Mutations in a minibinder against an NAD-dependent epimerase/dehydratase

The target was an NAD-dependent epimerase/dehydratase from Alteromonadales, or possibly one domain of it.

Target sequence: MKLLITGGTGFIGRALIARLAPSHDITVLTRNPERALAILGGGIVPLRSLATLTNLDAFDGVINLAGEPIADGRWTTQRKREICDSRWQLTESLVRLHQAGSNPPSVWINASAIGIYGPRDATPVDEQTPIAAMGFAEQVCERWEAIARRVADQTRQCVVRIGLVMHPDGGALKKMLPAFRLGLGGPLGDGQQMMSWIHLQDLVSMLCYLLEHDHCRGVFNGTAPHPVNNKAFSQALGQALGRPAFLPAPAPVLRLALGEMSNLLLTGQAVLPNAAEAAGFQFEYPKLEGALAAMFSRA

Starting binder sequence: MSFNEVLEKLMELFEKMNEDDDDDDDDDDDDDDEELVEEFAEEVDFSSFSINELQIMRLLFLENAFSPDFPPDVFVKLFS

Co-folded model of the target and the binder:
Amino acid sequence: MKLLITGGTGFIGRALIARLAPSHDITVLTRNPERALAILGGGIVPLRSLATLTNLDAFDGVINLAGEPIADGRWTTQRKREICDSRWQLTESLVRLHQAGSNPPSVWINASAIGIYGPRDATPVDEQTPIAAMGFAEQVCERWEAIARRVADQTRQCVVRIGLVMHPDGGALKKMLPAFRLGLGGPLGDGQQMMSWIHLQDLVSMLCYLLEHDHCRGVFNGTAPHPVNNKAFSQALGQALGRPAFLPAPAPVLRLALGEMSNLLLTGQAVLPNAAEAAGFQFEYPKLEGALAAMFSRA
Amino acid sequence: MSFNEVLEKLMELFEKMNEDDDDDDDDDDDDDDEELVEEFAEEVDFSSFSINELQIMRLLFLENAFSPDFPPDVFVKLFS
């Protein structure tokens, strides 16, 4: 397939392109073509701007992963605009190109996030759970999905609500590792908030599965089937590293340090991948201990 | 070593971990951060500090990870 991928130099995008490049013709939207080639290798074609395109008819598929990190600094007015615009404006431009053509892509995979479900207790939710977008993170994802959905009448579309993607090289796990390696790890707040994690390679396999299987359409939770609370996560990570992980970070102090963004750390939801499992997808790392052991087997 | 001296070393560690390569050609090597953390660990005896002092260090790691542009000395002032 000839694929247009946004966010291809990011944490998820790099791993996805490594899987797809041997079998597909990949065009990567990037502001820095030289950097993209250095990161991804010469097997991809960098595209500097969508402005050189009049439609998407040349592509068989679109994989839209791009967006500014949501957990990389306090949520100032400026930062909130960057988070929104990097998702909404880019996706709007892609939708306009899709609508301007006469031979649209056959498949469209669009990222979203489990943050759309908002803060919840440990009661499981799935893709059938109604959305009430009351907070900033929910509204970012709700509008992002609404923009992407405009192509769904003409193109098979999968929206993937991505959980906490786990690998030592990026995401939340990379951010937590320095303290945990020193034995300074532990729960955030009371540790009761649910973490709906997924091993990076399982997310990549799910994206490939959705790309390749014509019966897959609609919303898919990109999460492993056994979410854990933060206390259990901290204990499992400490055990994988051979370090104690009982030093709590009190919620009021996190709110002072991180402001509104602290809600990403202090709240959560128990998200189940029911649509992906019903579609026939099988996880390599369904349980946290096995996932962490695979990441840290030499430690 | 006093707790304030450890905090100074911790600020130095964060500066090294957060060195931003303004060139987009940088190679993000996660092993470099791990080595920096190991070097810090060799210089500091954590058994000599109270639970509260260890919690301050934990909170500084979290602030550095999730708000690297925020001045990290706010926690130091609140707990000193």
């Amino acid at each position: 397939m000839k694929l247009l991928i946004t966010g291809g130099t990011g944490f998820i995008g790099r791993a996805l392109i490594a899987r797809l490049a041997p079998s597909h013709d990949i065009t990567v939207l990037t502001r820095n073509p030289e950097r993209a080639l250095a990161i991804l290798g010469g097997g991809i074609v960098p595209l500097r701007s969508l402005a050189t395109l009049t439609n998407l008819d040349a592509f068989d598929g679109v994989i839209n992963l791009a967006g500014e990190p949501i957990a990389d600094g306090r949520w100032t007015t400026q930062r909130k605009r960057e988070i929104c615009d990097s998702r909404w404006q880019l996706t709007e431009s892609l939708v306009r190109l899709h609508q301007a053509g006469s031979n649209p892509p056959s498949v469209w995979i669009n990222a979203s996030a489990i943050g759309i479900y908002g803060p919840r207790d440990a009661t499981p939710v799935d893709e059938q759970t109604p959305i009430a977008a009351m907070g900033f993170a929910e509204q970012v994802c709700e509008r992002w999905e609404a923009i992407a959905r405009r192509v769904a009448d003409q193109t098979r579309q999968c929206v993937v609500r991505i959980g906490l993607v786990m690998h030592p090289d990026g995401g939340a796990l990379k951010k937590m590792l320095p303290a945990f390696r020193l034995g300074l790890g532990g729960p955030l707040g009371d540790g009761q908030q649910m973490m709906s994690w997924i091993h990076l390679q399982d997310l990549v396999s799910m994206l490939c599965y959705l790309l390749e299987h014509d019966h897959c359409r609609g919303v898919f939770n990109g999460t492993a089937p056994h979410p854990v609370n933060n206390k259990a996560f901290s204990q499992a990570l400490g055990q994988a590293l051979g370090r104690p992980a009982f030093l709590p970070a009190p919620a009021p102090v996190l709110r002072l340090a991180l402001g509104e963004m602290s809600n990403l750390l202090l709240t959560g939801q128990a998200v189940l991948p029911n649509a992906a499992e019903a579609a026939g997808f099988q996880f390599e790392y369904p349980k946290l201990e096995g996932a962490l052991a695979a990441m840290f087997s030499r430690a | 070593m006093s707790f304030n001296e450890v905090l100074e070393k911790l600020m130095e560690l964060f500066e090294k971990m957060n060195e931003d390569d303004d060139d987009d050609d940088d190679d993000d090597d996660d092993d470099d951060d791990e080595e920096l953390v190991e070097e810090f660990a060799e210089e500091v005896d954590f058994s000599s500090f109270s639970i509260n002092e260890l919690q301050i260090m934990r909170l500084l790691f979290l602030e550095n990870a999730f708000s690297p542009d925020f001045p990290p000395d706010v926690f130091v002032k609140l707990f000193s």

All structures and binding effects described here were computed rather than measured.

Step 1. L59Y+L62W+A65Q changed binder helix 3, where L59 touched target A249, V253 and L254, L62 touched target L188 and L254, and A65 touched target K175. The mutant's predicted binding was greatly diminished. No reliable pose emerged, perhaps because the larger side chains crowded the interface.

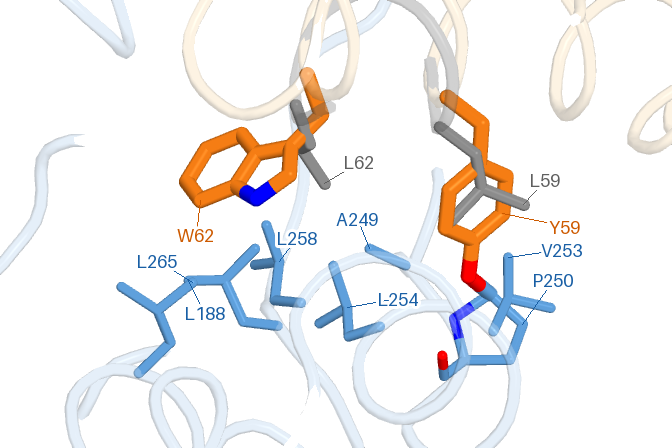
L59Y and L62W (old side chains gray, new ones orange) near target L188, V253 and L254 (blue). Here and below, any dashes link polar atoms that lie close in one sampled model; the text goes by what most predictions agree on, which may be fewer bonds.

Step 2. In D30S+F66Y, helix 2 residue D30 had paired with target K174 close to target D169, while helix 3 residue F66 had contacted target A71, G73, K175, L258 and L265. The pair shifted predicted binding favorably and gave the new working design. S30 hydrogen-bonded to target D169, and Y66 added target M261. Relief of repulsion between acids, broader aromatic packing or both may have helped.

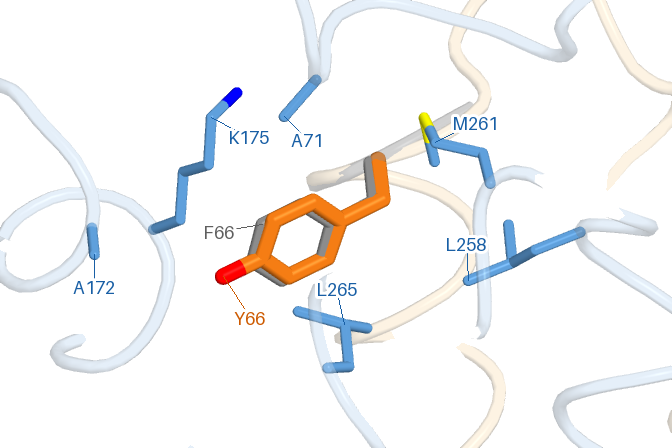
F66Y near target A71, K175, L258 and M261.

Step 3. F40H+Q55R replaced a helix 2 phenylalanine resting on target L182 and a helix 3 glutamine contacting target L247 and the P248 backbone. With these mutations, the complex was expected to be much less stable. The binder could not be placed confidently; a polar ring and a long, charged side chain may have suited this nonpolar surface poorly.

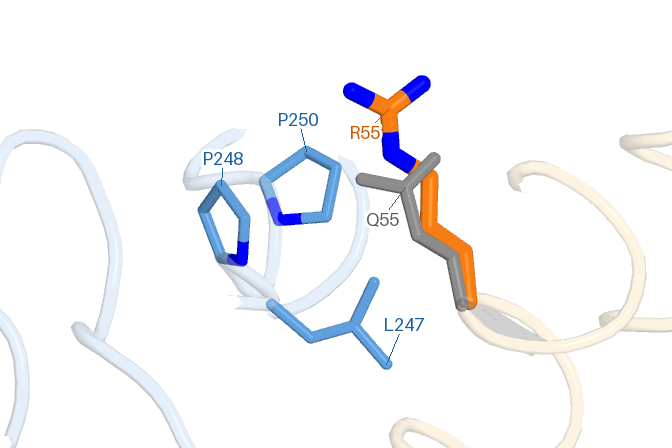
Q55R near target L247, P248 and P250.

Step 4. R58A+L59V shortened two helix 3 residues: R58 had hydrogen-bonded to the target backbone at G186 and L247, and L59 had touched target A249, P250 and V253. Predicted binding was diminished. A58 touched only target L184, and V59 lost target P250. The missing hydrogen bonds were a plausible cause, although neither mutation was tested alone.

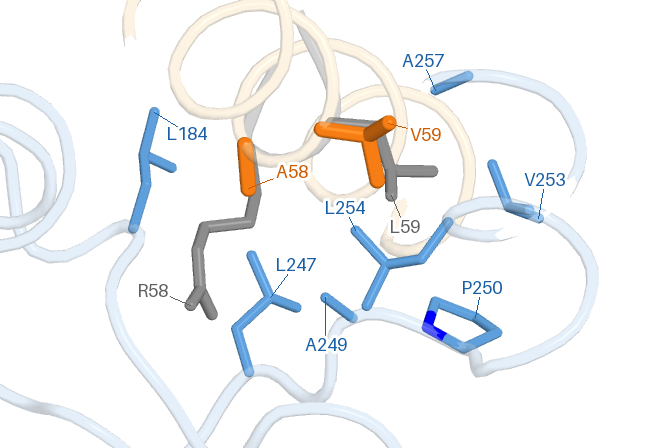
R58A and L59V near target L184, L247 and V253.

Step 5. V37Y+Y66E altered a helix 2 valine lying against target P178 and L182, and the tyrosine contacting target A71, K175, L258, M261 and L265. In the working design, the pair shifted predicted binding very unfavorably. No dependable pose resulted. Added bulk at position 37, or an acid among nonpolar neighbors at 66, may have been responsible.

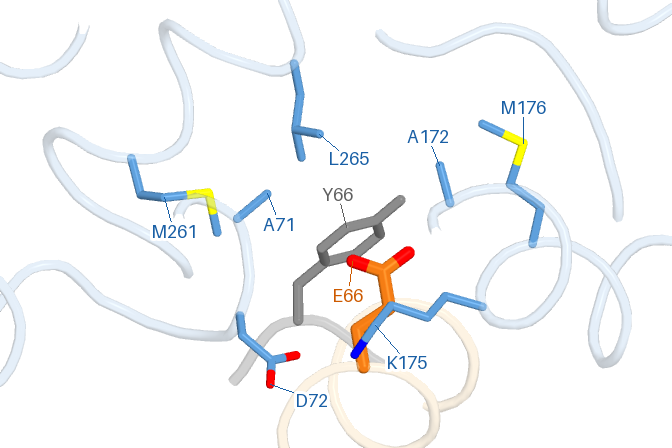
Y66E near target A71, K175, M261 and L265.

Step 6. L59T+E63V changed the leucine on target A249, P250 and V253 and a helix 3 glutamate without steady contacts. The complex was predicted to be more stable, and both mutations were kept. T59 only grazed the target, while V63 and binder F70 gained target A257. Replacing a charge with a small hydrophobic group may have outweighed the lighter packing at 59.

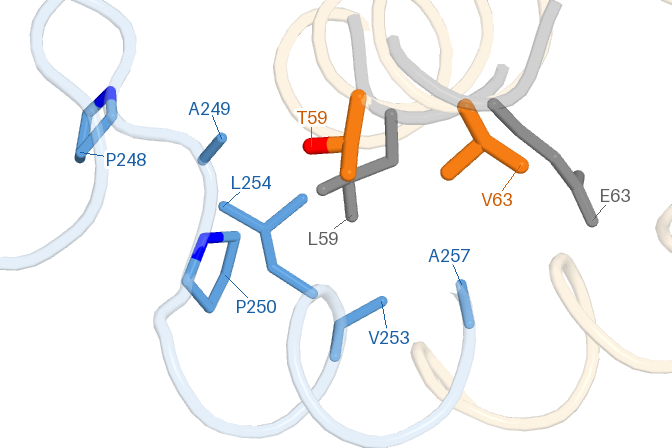
L59T and E63V near target A249, V253 and A257.

Step 7. D27Q+Y66T+L78P replaced a helix 2 aspartate grazing target K174, the tyrosine on target L258 and its neighbors, and a helix 4 leucine on target L256. Predicted binding fell sharply. T66 kept only the backbone hydrogen bond to target G73, and Q27 and P78 made no steady contacts. Lost aromatic packing and helix distortion by proline were both plausible causes.

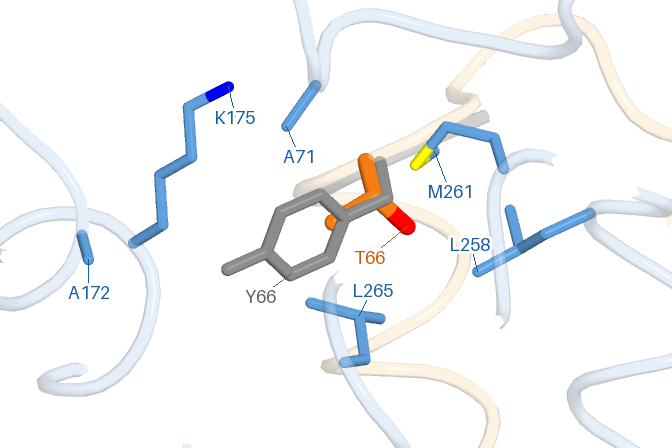
Y66T near target A71, K175, L258 and L265.

Step 8. V37K+F79Y changed the valine on target P178 and L182 and a helix 4 phenylalanine on target P250 and V253. The pair caused a large unfavorable shift in computed binding. K37 lost target L182 and lay near target R181, while Y79 only brushed target V253. Repulsion between positive charges probably compounded the weaker packing.

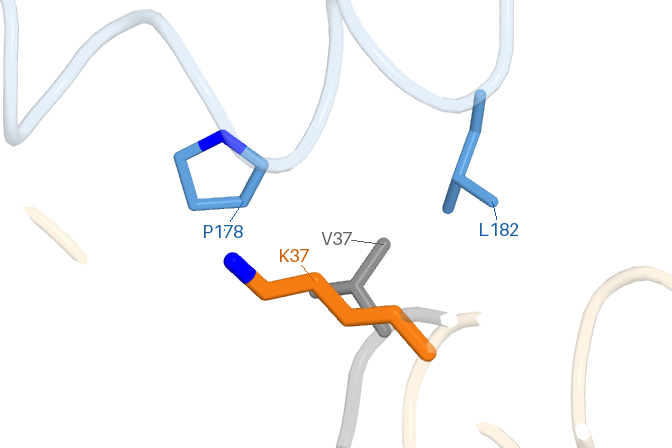
V37K near target P178 and L182.

Step 9. Before F46L+L62V+S67E, binder loop residue F46 touched target L182 and L184, L62 touched target L188 and L254, and binder loop residue S67 grazed target R74, A257 and L258. The modelled complex was more stable, and all three mutations were carried forward. L46 and V62 kept their partners, E67 lay against target R74 and hydrogen-bonded to its backbone, and T59 gained firmer contacts. The new bond or a closer fit of helix 3 could explain the gain.

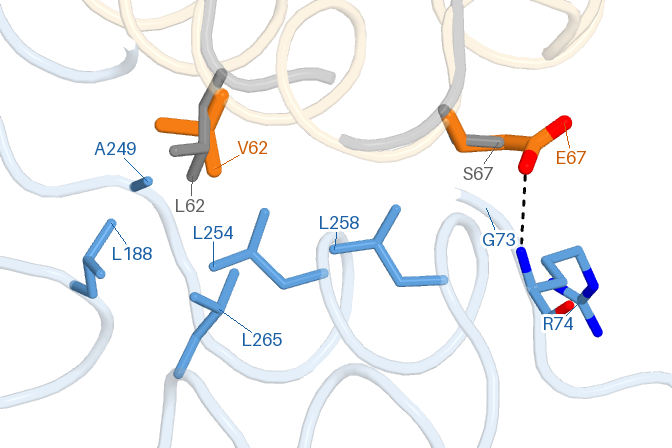
L62V and S67E near target R74, L188 and L254.

Step 10. L36A+F61Y changed a helix 2 leucine without steady contacts and a helix 3 phenylalanine on target P178, A179, L182 and L184. The mutant was predicted to bind more weakly. A36 stayed uninvolved. Y61 hydrogen-bonded to the target K175 backbone but lost both leucines, and binder A65 stopped packing against K175, suggesting that the bond did not repay the lost packing.

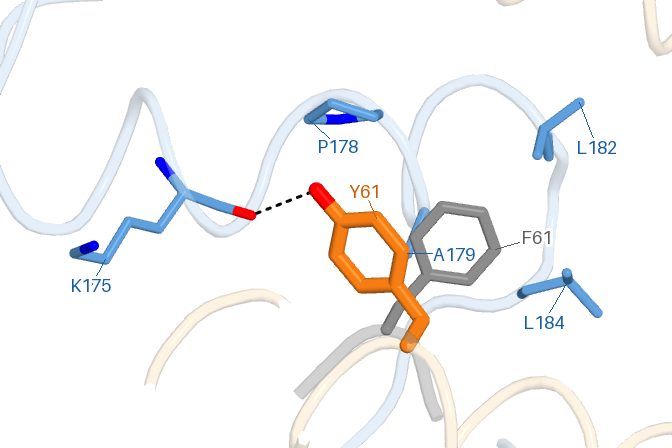
F61Y near target K175, L182 and L184.

Step 11. D27G+F70V+V74M replaced binder loop residue F70, which touched target A257, along with D27 and helix 4 residue V74, which lacked steady contacts. Predicted binding stayed about where it was, and the mutations were not kept. G27 and M74 remained uninvolved, and V70 only skimmed target A257. Binder F75 gained that contact, possibly compensating.

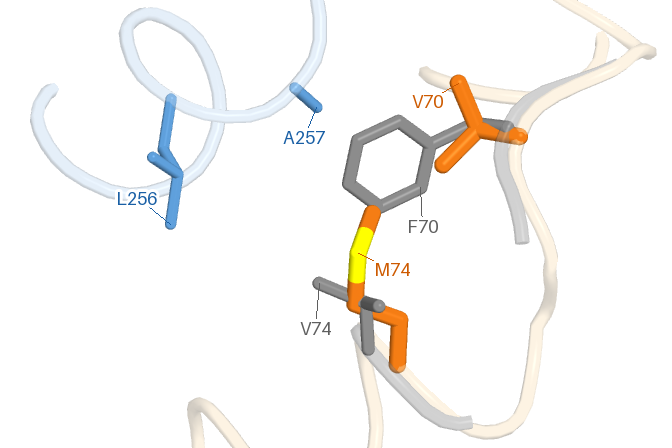
F70V and V74M near target L256 and A257.

Step 12. A41G+F61Y changed a helix 2 alanine grazing target L182 and the phenylalanine on target P178, A179, L182 and L184. The complex was expected to be less stable. G41 made no steady contact, and Y61 again exchanged both leucines for the target K175 backbone. That exchange, or glycine loosening the helix, may have outweighed a new salt bridge from binder D25 to target R35.

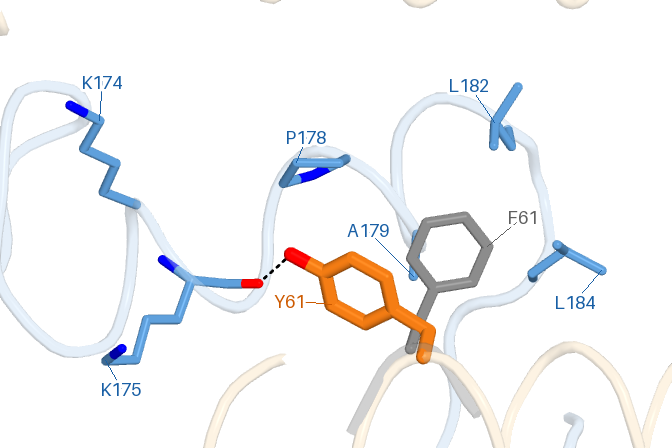
F61Y near target K175, P178 and L182.

Step 13. Q55S+R58N shortened two residues that hydrogen-bonded to the target backbone, Q55 at P248 and R58 at G186 and L247. Predicted binding was roughly preserved, and the working design was unchanged. S55 kept its bond, and N58 bonded to the backbone of target L184 and L247. Shorter polar groups could apparently serve here, supplying bonds that alanine at 58 could not.

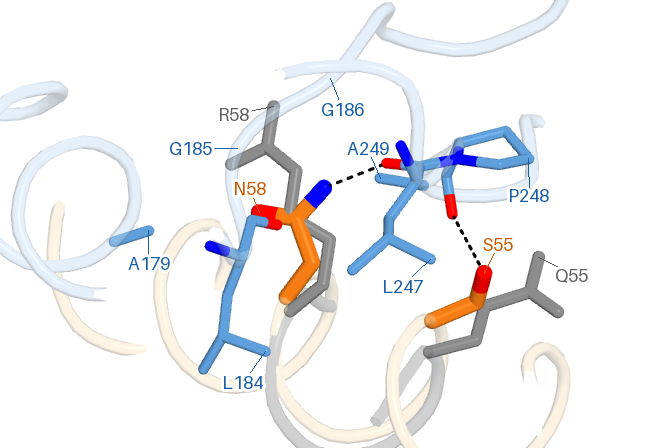
Q55S and R58N near target L184, L247 and P248.

Step 14. D28L+F61Y altered a helix 2 aspartate with no steady partner and the ring spanning target P178, A179, L182 and L184. The pair shifted predicted binding unfavorably. L28 found no partner, while Y61 engaged target K175 but again gave up both leucines, the likely cost.

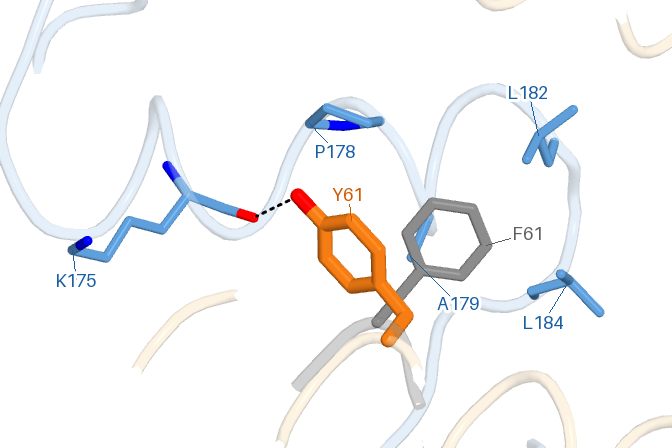
F61Y near target K175, A179 and L184.

Step 15. D27G+D28L removed two helix 2 acids, neither in steady contact with the target. The complex was predicted to be about as stable as before, and the pair was not adopted. Neither new residue engaged the target. This tolerance of D28L pointed to F61Y as the liability in step 14.

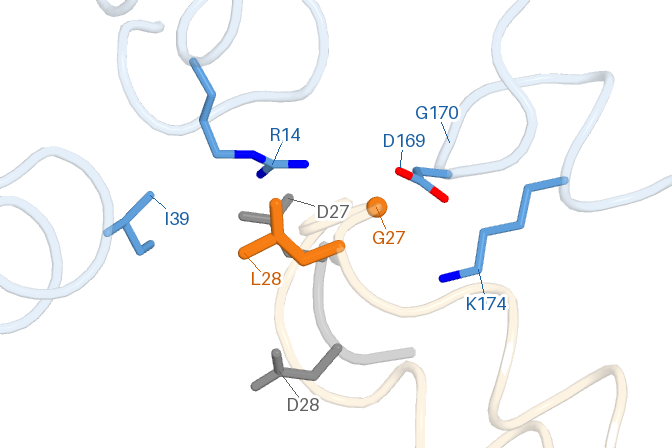
D27G and D28L with target R14, D169 and K174.

Step 16. I51N+M57L+F61Y changed helix 3, where I51 grazed target F246 and L247, M57 touched target L184, and F61 covered target P178, A179, L182 and L184. Computed binding was diminished. N51 and L57 only brushed target L247 and L184, respectively, and Y61 repeated its earlier exchange. Reduced hydrophobic contact was again the probable reason.

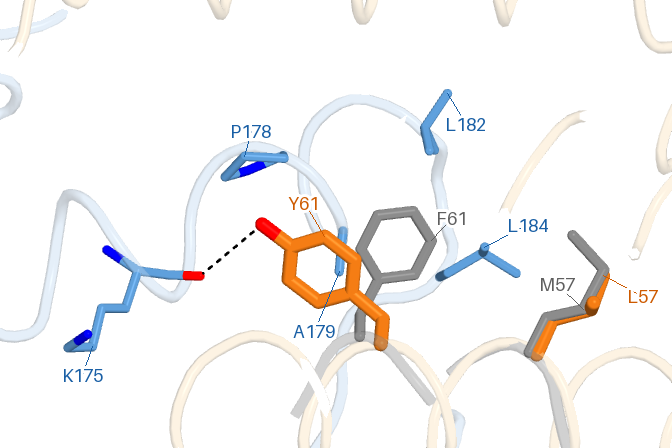
F61Y and M57L near target K175, L182 and L184.

Step 17. L54A+F61I trimmed a helix 3 leucine on target L184 and L247 and the phenylalanine on target P178, A179, L182 and L184. In the working design, the pair lowered predicted binding. A54 retained only target L247 and I61 only target A179, suggesting that the smaller side chains could not cover the patch.

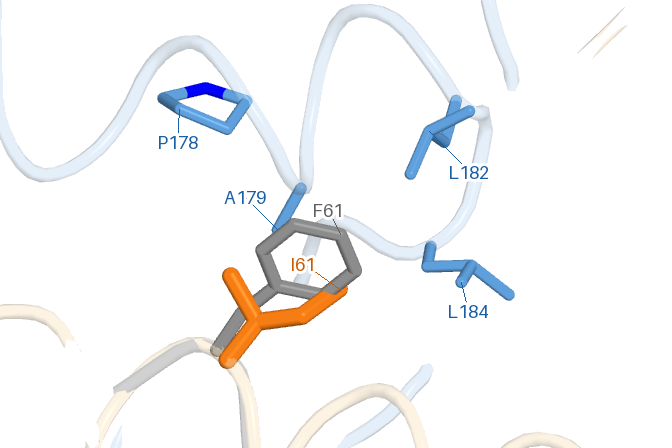
F61I near target P178, A179, L182 and L184.

The best design carried D30S+F46L+L59T+L62V+E63V+F66Y+S67E, from steps 2, 6 and 9. Its interface was modelled with confidence, and it was predicted to bind far better than the starting binder.

Final binder sequence: MSFNEVLEKLMELFEKMNEDDDDDDDDDDSDDDEELVEEFAEEVDLSSFSINELQIMRTLFVVNAYEPDFPPDVFVKLFS

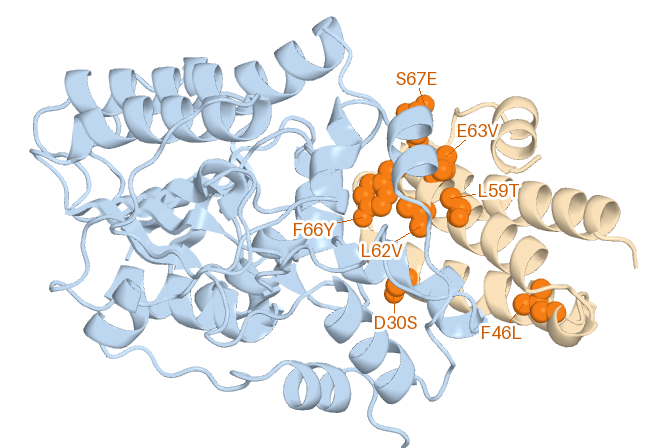
The final complex, with the target pale blue, the binder pale orange and side chains that differ from the start as orange spheres.

The predictions favored a largely hydrophobic interface centered on binder helix 3, although mutations were always made in groups and individual preferences remain inferences. They favored phenylalanine at 61, supported by nonpolar residues at 37, 40, 46, 54 and 57, over target P178, A179, L182 and L184. Position 66 was best served by an aromatic ring, and 59, 62 and 63 by compact side chains along target A249 to A257, with hydrophobic 78 and 79 alongside. Polar groups suited positions 55, 58 and 67, where they reached the target backbone, and a neutral hydrogen-bonding residue suited 30, beside target D169. Positions 27 and 28 tolerated change. The predictions disfavored combinations with tyrosine or isoleucine at 61, no ring at 66, alanine at 58, large aromatics at 59 and 62, lysine or tyrosine at 37, histidine at 40 with arginine at 55, or proline at 78.